# A helical minibinder against a Treponema hydrolase

The target is L-2-amino-thiazoline-4-carboxylic acid hydrolase from an unclassified Treponema, possibly just one domain of it: MANIVNVPSIKEEKIDLARMCIEHRATWMALTYEEMEKAGMDAEKITRAAVKRCGNIHGLGIKARCSDPSDVTVFNEVFLFEDGKKNFEINVTDVDKKHLNAEFHYCALVAAWQKLGLSKEKIELFCDIAMDGDRGIAESMGLKFELGDTISHGCATCKLEFRK

The starting binder has 68 residues: SVQDRMLDYLVEVYKKDSPAFNSVIMPAYDYLMYAMYYFKDILGLDDDEVVEEFKEFVEDSIDEFKKN

Computed backbone of the complex, before any changes:
Amino acid sequence: MANIVNVPSIKEEKIDLARMCIEHRATWMALTYEEMEKAGMDAEKITRAAVKRCGNIHGLGIKARCSDPSDVTVFNEVFLFEDGKKNFEINVTDVDKKHLNAEFHYCALVAAWQKLGLSKEKIELFCDIAMDGDRGIAESMGLKFELGDTISHGCATCKLEFRK
Amino acid sequence: SVQDRMLDYLVEVYKKDSPAFNSVIMPAYDYLMYAMYYFKDILGLDDDEVVEEFKEFVEDSIDEFKKN
């Protein structure tokens, strides 16, 4: 199992601040998850349900902002705003009216979980749980979501696809 | 974008009073960044108006925090 490599290349004050805030939510998720486990609850089931519902809400907001919600190029502009792409060092590899492919070169969520000292296996699980947010966004947009490589599995990037 | 302008402002807030930022803004970051879609899409505010409403909300929230 390959070691996780997650090193940012962008060093800008605005992006550092946004990453601090993103790390804060990742820390809340992880600690809440672990307290649920200590209480004997099914933390994975509960957390996945909550993250997906949050994604559904977020996706409805994105859809409402789309001038044409059937056009994936418009979805790209709303979902992946300029500084937001810097937060995760996102490269949009392909986009047209039917699909969006993106590669994330840094993950602030993984960075937070590494700082907490979580095991590689736990970080892999939490990364997949976080993707329930993207699955929820896709559902609200009427898109299909596919996850390829991930940084949490030791890959160089996370590869995401939203398509009609 | 309006979100980029909101982030520019949040840097100023952090520099002015990082303890207040950490207590009030950091926990609400995702809400603040996404709730501004409401101002634009539902209330019909233009980009400048959205940014000004955002700044006012942040300032009011920090002021309320400091009263207690």
């Amino acid at each position: 199992m390959a070691n996780i490599v997650n090193v940012p290349s962008i060093k800008e004050e605005k992006i550092d601040l946004a990453r601090m805030c993103i790390e804060h939510r990742a820390t809340w998720m992880a600690l809440t998850y672990e307290e649920m486990e200590k209480a004997g609850m099914d933390a994975e089931k509960i957390t996945r349900a909550a993250v997906k519902r949050c994604g559904n809400i977020h996706g409805l907001g994105i859809k409402a902002r789309c001038s044409d919600p059937s056009d994936v190029t418009v979805f790209n502009e709303v979902f992946l705003f300029e500084d937001g792409k810097k937060n995760f060092e996102i490269n949009v590899t392909d986009v047209d009216k039917k699909h969006l492919n993106a590669e994330f070169h840094y993950c602030a969520l993984v960075a937070a979980w590494q700082k907490l000292g979580l095991s590689k296996e736990k970080i892999e699980l939490f990364c997949d749980i976080a993707m329930d947010g993207d699955r929820g966004i896709a559902e609200s947009m009427g898109l299909k979501f596919e996850l390829g490589d991930t940084i949490s599995h030791g890959c160089a990037t996370c590869k995401l696809e939203f398509r009609k | 974008s309006v979100q980029d302008r909101m982030l520019d402002y949040l840097v100023e807030v952090y520099k002015k009073d990082s303890p207040a930022f950490n207590s009030v803004i950091m926990p609400a970051y995702d809400y603040l960044m996404y709730a501004m879609y409401y101002f634009k899409d539902i209330l019909g505010l233009d980009d400048d108006e959205v940014v000004e409403e955002f700044k006012e909300f942040v300032e009011d929230s920090i002021d309320e925090f400091k009263k207690n």

The site takes in a target helical stretch from E13 to R25, the helical residues A64 and R65, and a loop, F81 to D83, that leads into a helix carrying G84 and N87. All structures and binding effects described here are inferred by computation, and none is an experimental observation.

Each step makes one or two changes to the incumbent, the best binder so far, and is judged against it. The first incumbent is the starting design, which cannot be placed on the target with confidence.

## The binder's first and second helices

Step 1 combines L7E in helix 1 with Y37N in helix 2. Without a reliable placement, neither old residue has a known partner. Computed binding goes down. The variant cannot be placed either, so contacts offer no explanation.

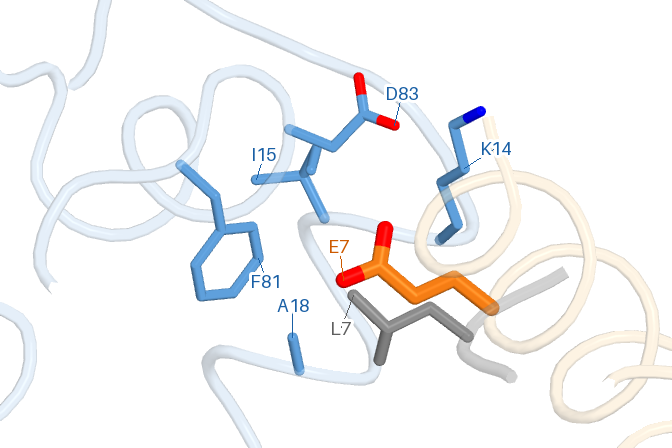
L7E near target K14, A18 and F81, with the old side chain in gray, the new one in orange and target residues in blue. In every panel, a dashed line is a polar contact in that particular model; the text follows the consensus of the predictions, so the two can differ.

Step 2 alters two helix 2 aromatics, again without known partners, through F21H and Y29F. The pair lowers computed binding. The position on the target stays uncertain, and the two effects cannot be separated.

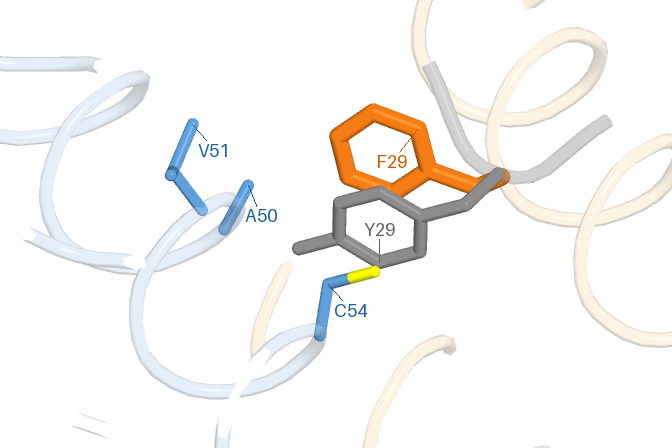
Y29F near target A50, V51 and C54, with the old binder laid onto the new pose.

Step 3 makes M26W and Y37E, both in helix 2 and both at residues with no assigned contacts. Down goes computed binding. One change adds bulk and the other a negative charge, but there is no dependable interface in which to judge them.

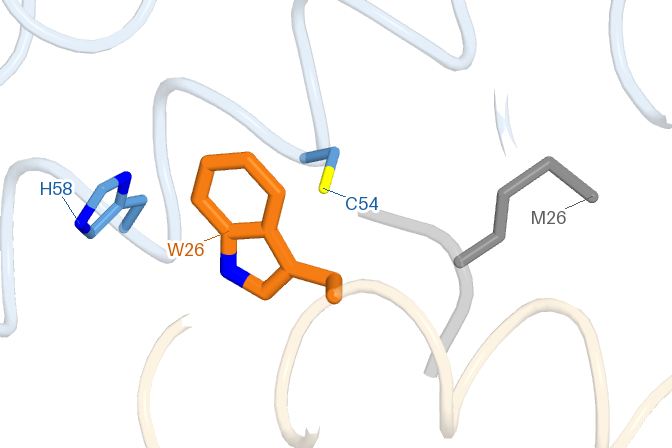
M26W near target C54 and H58, with the old binder superposed on the new pose.

In step 4, L7W and Y14K replace two helix 1 residues whose partners are likewise unknown. Computed binding falls. The placement is still unresolved, and the starting design remains the incumbent.

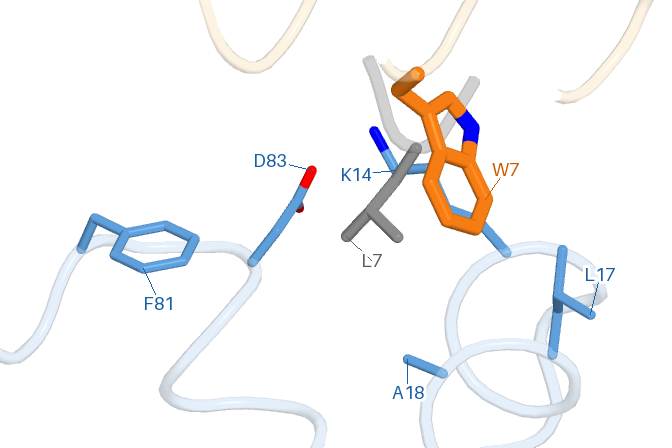
L7W with target K14, L17, A18, F81 and D83.

Step 5 pairs Q3Y in helix 1 with Y37Q in helix 2, neither old residue having a defined contact. Computed binding goes up sharply, and this becomes the incumbent. The binder now has a credible placement. Y3 lies against target F81, D83 and G84 and hydrogen-bonds to target N87, while Q37 also rests on target F81. Tyrosine plausibly suits this spot because its ring can cover the loop while its hydroxyl finds a polar partner, though the two changes share the credit.

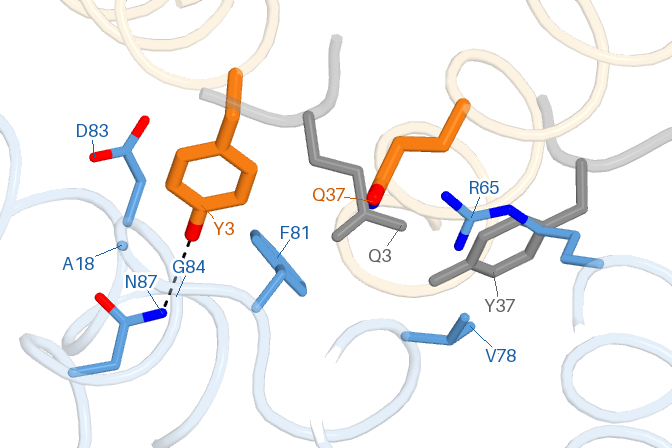
Q3Y and Y37Q with target R65, F81, D83, G84 and N87.

## Helix 1 opposite target K14

Step 6 is L7Y alone, at a leucine that sits against target K14 and A18. The result is a steep drop in computed binding. The complex can no longer be modelled with confidence. Leucine probably fits the space beside the lysine's aliphatic stem and the small alanine, where a rigid aromatic ring does not.

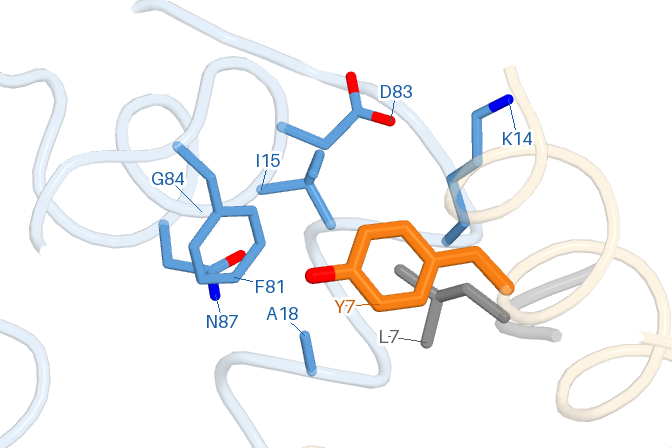
L7Y with target K14, I15, A18 and F81.

Step 7 brings D4S together with V51L. Binder D4 sits close to another acid, target D83, and V51 in helix 3 has no lasting contact with the target. Computed binding rises, and both changes are kept. S4 hydrogen-bonds to target K14, while L51 stays out of the interface. Trading charge repulsion for a hydrogen bond is the likely benefit, although L51 could contribute through the binder's own fold.

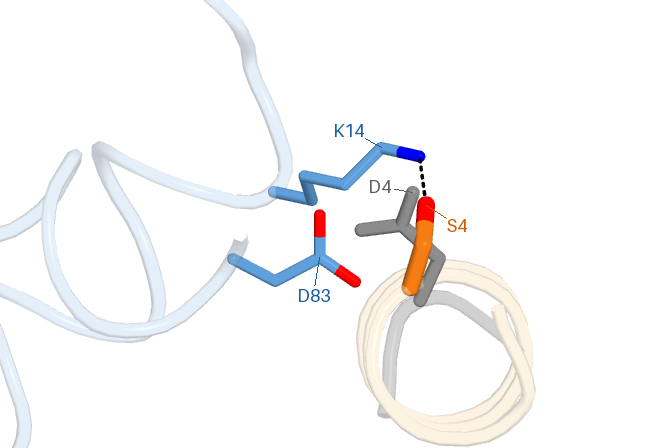
D4S with target K14 and D83.

Step 8 tries D8E and I42W. D8 leans on target K14 and forms a salt bridge with it, and I42 in helix 2 just grazes target A64. This time computed binding goes down. E8 preserves both interactions, but W42 finds no stable partner, and binder Q37 loses target F81. The bulky tryptophan may disturb that end of helix 2, though a cost from the longer acid cannot be excluded.

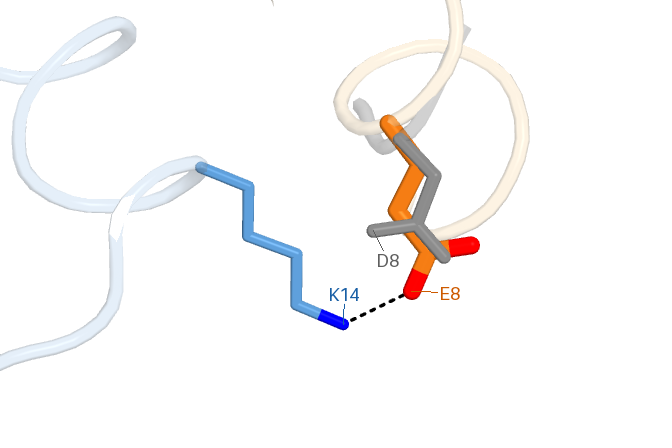
D8E beside target K14.

## Helix 2 and the helix behind it

Step 9 makes the single change D30Q, at an aspartate that lies against target R25 and forms a salt bridge with it. Computed binding goes down heavily. The placement becomes unreliable again. Glutamine is polar but neutral and somewhat longer, which suggests that the charge pairing with R25 helps hold the binder in position.

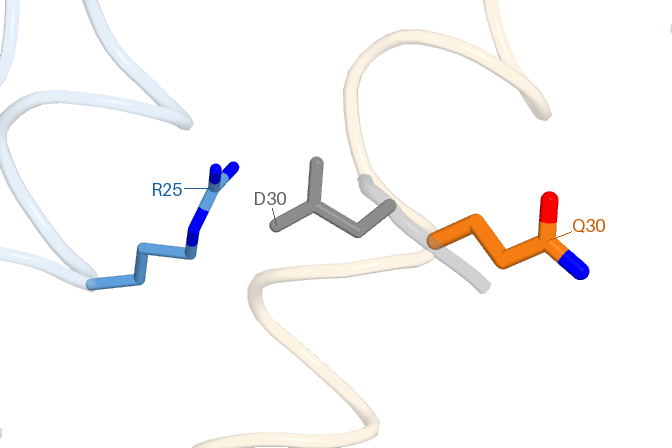
D30Q beside target R25.

Step 10 combines N22Y and Y29V in helix 2. N22 only brushes target M20, whereas Y29 covers target A18 and C21. There is a large fall in computed binding. Y22 makes fuller contact with M20, but V29 reaches only C21. A short, branched valine probably leaves the surface at A18 exposed and is also less comfortable in a helix, although Y22 may carry a penalty of its own.

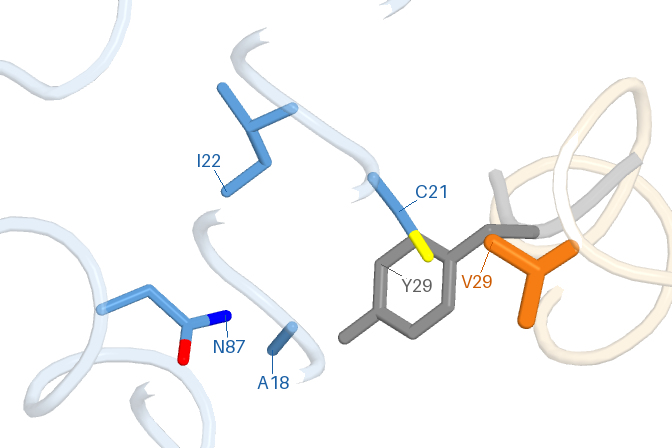
Y29V with target A18, C21, I22 and N87.

Step 11 is F54I, at a helix 3 residue with no persistent target contact. Computed binding goes up, giving a new incumbent. I54 does not reach the target either, but contacts shift elsewhere: binder M33 now meets target F81, Q37 leaves F81, and binder Y38 leaves target R65. The effect is presumably indirect, perhaps a repacking of the binder that adjusts how helix 2 is presented.

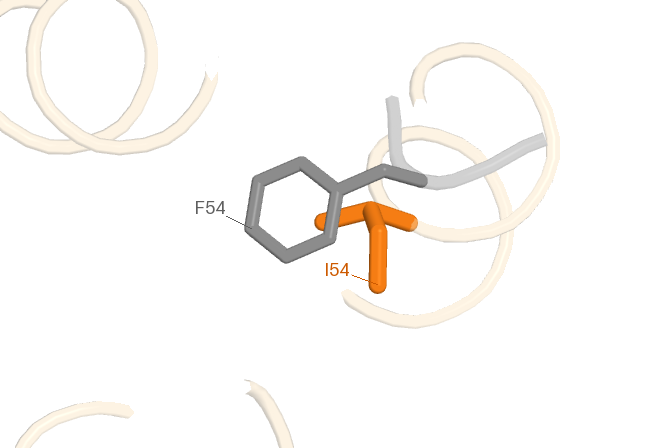
F54I, with no target residue close enough to be drawn.

Step 12 joins S4E to Y29L. S4 has been hydrogen-bonding to target K14, and Y29 resting on target A18 and C21. Computed binding goes down by a wide margin. L29 keeps both partners. E4 lies against target K14, D83 and K86 and forms a salt bridge with K86, but it gives up the serine's hydrogen bond and brings negative charge near target E12 and D83. That repulsion would fit the earlier result with D4, though leucine may also be a poor substitute for the tyrosine ring.

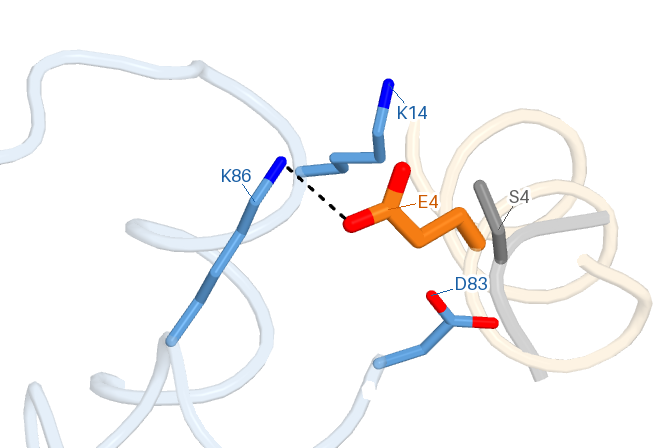
S4E among target K14, D83 and K86.

Step 13 makes A28S and M33V in helix 2. A28 has no regular partner on the target, and M33 sits against target F81. The pair raises computed binding and is carried forward. S28 remains out of contact and V33 only skims F81, yet binder S4 now settles against target D83 and binder Y29 extends to target I22. The smaller side chain at 33 may let the binder seat more closely, but its role cannot be separated from that of S28.

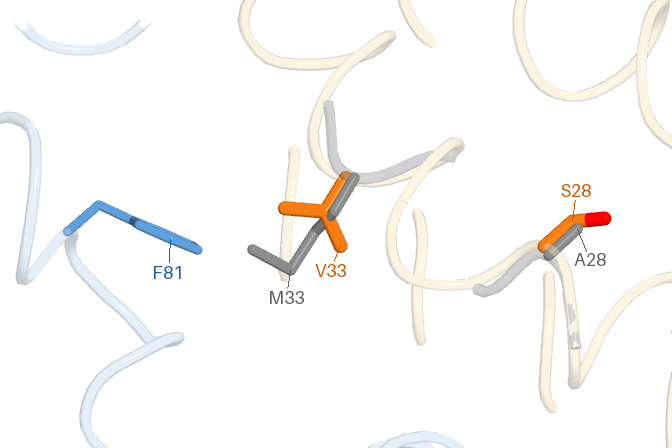
M33V and A28S, with target F81.

## The nonpolar face and its charged border

Step 14 tests Y3H with L7W. Y3 covers target F81, D83 and G84 and hydrogen-bonds to target N87, while L7 contacts target K14 and A18. Computed binding drops steeply. No trustworthy placement survives. Tryptophan probably crowds position 7, as tyrosine seemed to, and the shorter histidine may fail to span the loop and reach N87. Either could account for the loss.

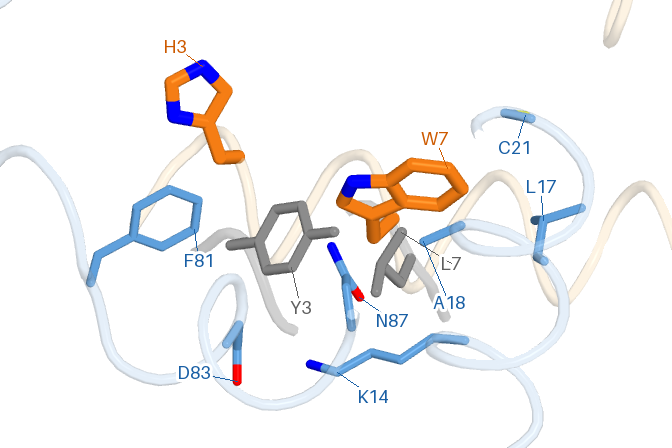
L7W and Y3H with target K14, A18, F81, D83 and N87.

Step 15, Y14F, removes the hydroxyl from a helix 1 tyrosine that lies on target L17 and M20. Computed binding is essentially unchanged, and the incumbent stays. F14 touches the same residues, so the ring appears to do the work on this nonpolar patch, with little help from the hydroxyl.

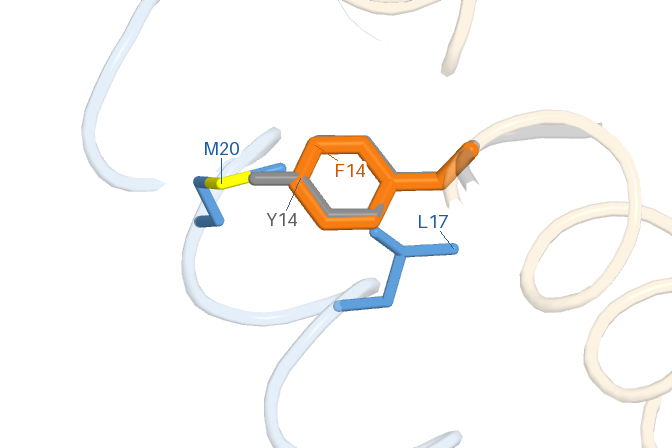
Y14F against target L17 and M20.

Step 16 is F21R, at a helix 2 phenylalanine that contacts target L17, M20 and C21. Computed binding declines. R21 retains only M20. Binder I25 picks up target L17, but binder S4, Y14 and Y29 lose their contacts with target D83, M20 and I22, respectively. A flexible, charged side chain is probably a poor cover for this hydrophobic surface, and the disturbance seems to spread along the interface.

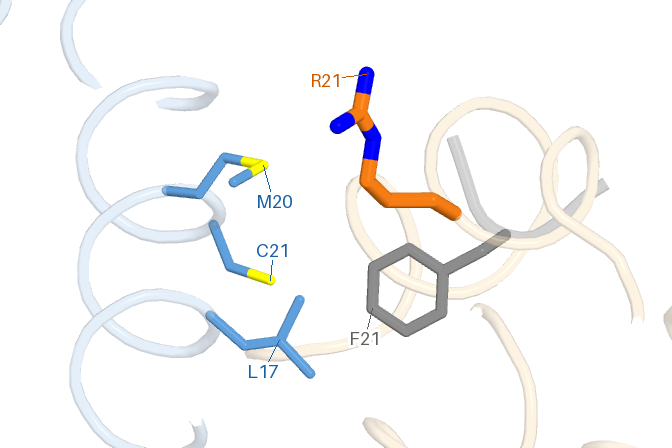
F21R with target L17, M20 and C21.

Step 17 combines D30F and D41E. Each aspartate lies against a target arginine and forms a salt bridge with it, D30 with R25 and D41 with R65. Computed binding goes down sharply. The binder shifts on the target, leaving F30 in faint contact with target A50 and C54 and E41 without a stable partner. Binder S4, D8 and Y29 also come away from target D83, K14 and I22, respectively. Given D30Q, losing the charge at 30 is a likely cause, and the effect of D41E alone remains unknown.

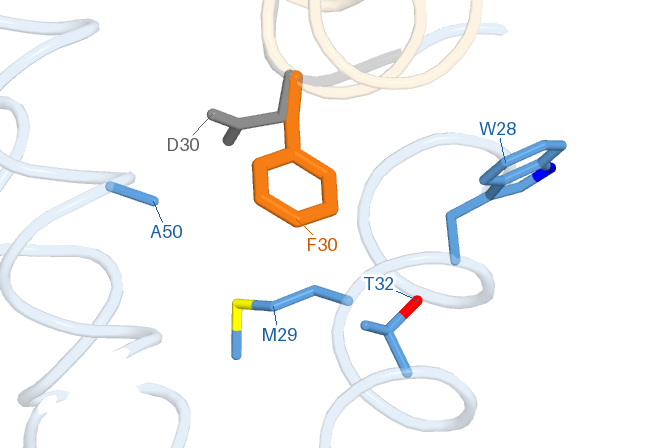
D30F near target W28, M29, T32 and A50, with the old binder laid onto the new pose.

## The whole interface

The best design is the incumbent from step 13, carrying Q3Y, D4S, A28S, M33V, Y37Q, V51L and F54I: SVYSRMLDYLVEVYKKDSPAFNSVIMPSYDYLVYAMQYFKDILGLDDDEVLEEIKEFVEDSIDEFKKN

Its computed binding is far above that of the start, and its interface is predicted with confidence.

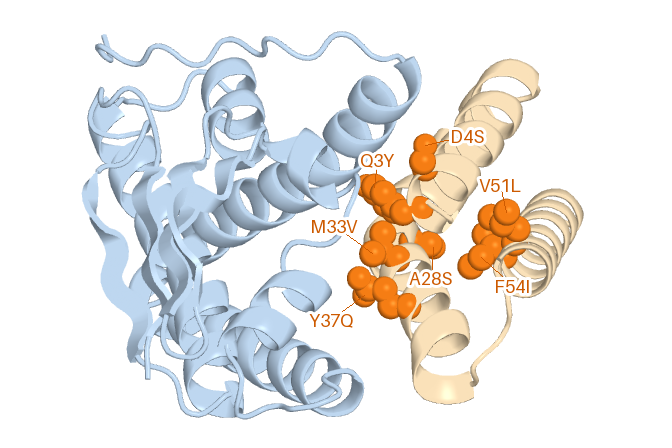
The final complex, with the target in pale blue, the binder in pale orange and side chains that differ from the start as orange spheres.

The predictions favor a nonpolar center laid along the target helix from L17 to I22. Binder L7, V11, Y14, F21, M26 and Y29 supply it, although V11 was never varied. Position 7 is best left as leucine, 21 as phenylalanine and, on the evidence of paired changes only, 29 as tyrosine. Position 14 accepts tyrosine or phenylalanine.

At the target loop, they favor tyrosine at binder position 3, covering F81 and hydrogen-bonding to N87, with a small, neutral serine at 4. Around the center, the modelled charges are complementary: binder D8 pairs with target K14, K15 with target E13, D30 with target R25 and D41 with target R65, which also hydrogen-bonds to binder Q37. Of these, D30 has the clearest support. Positions away from the target matter too, as isoleucine at 54 shows.

The predictions argue against an aromatic ring at 7, arginine at 21, loss of the negative charge at 30 and, less firmly, an acid at 4 beside target D83.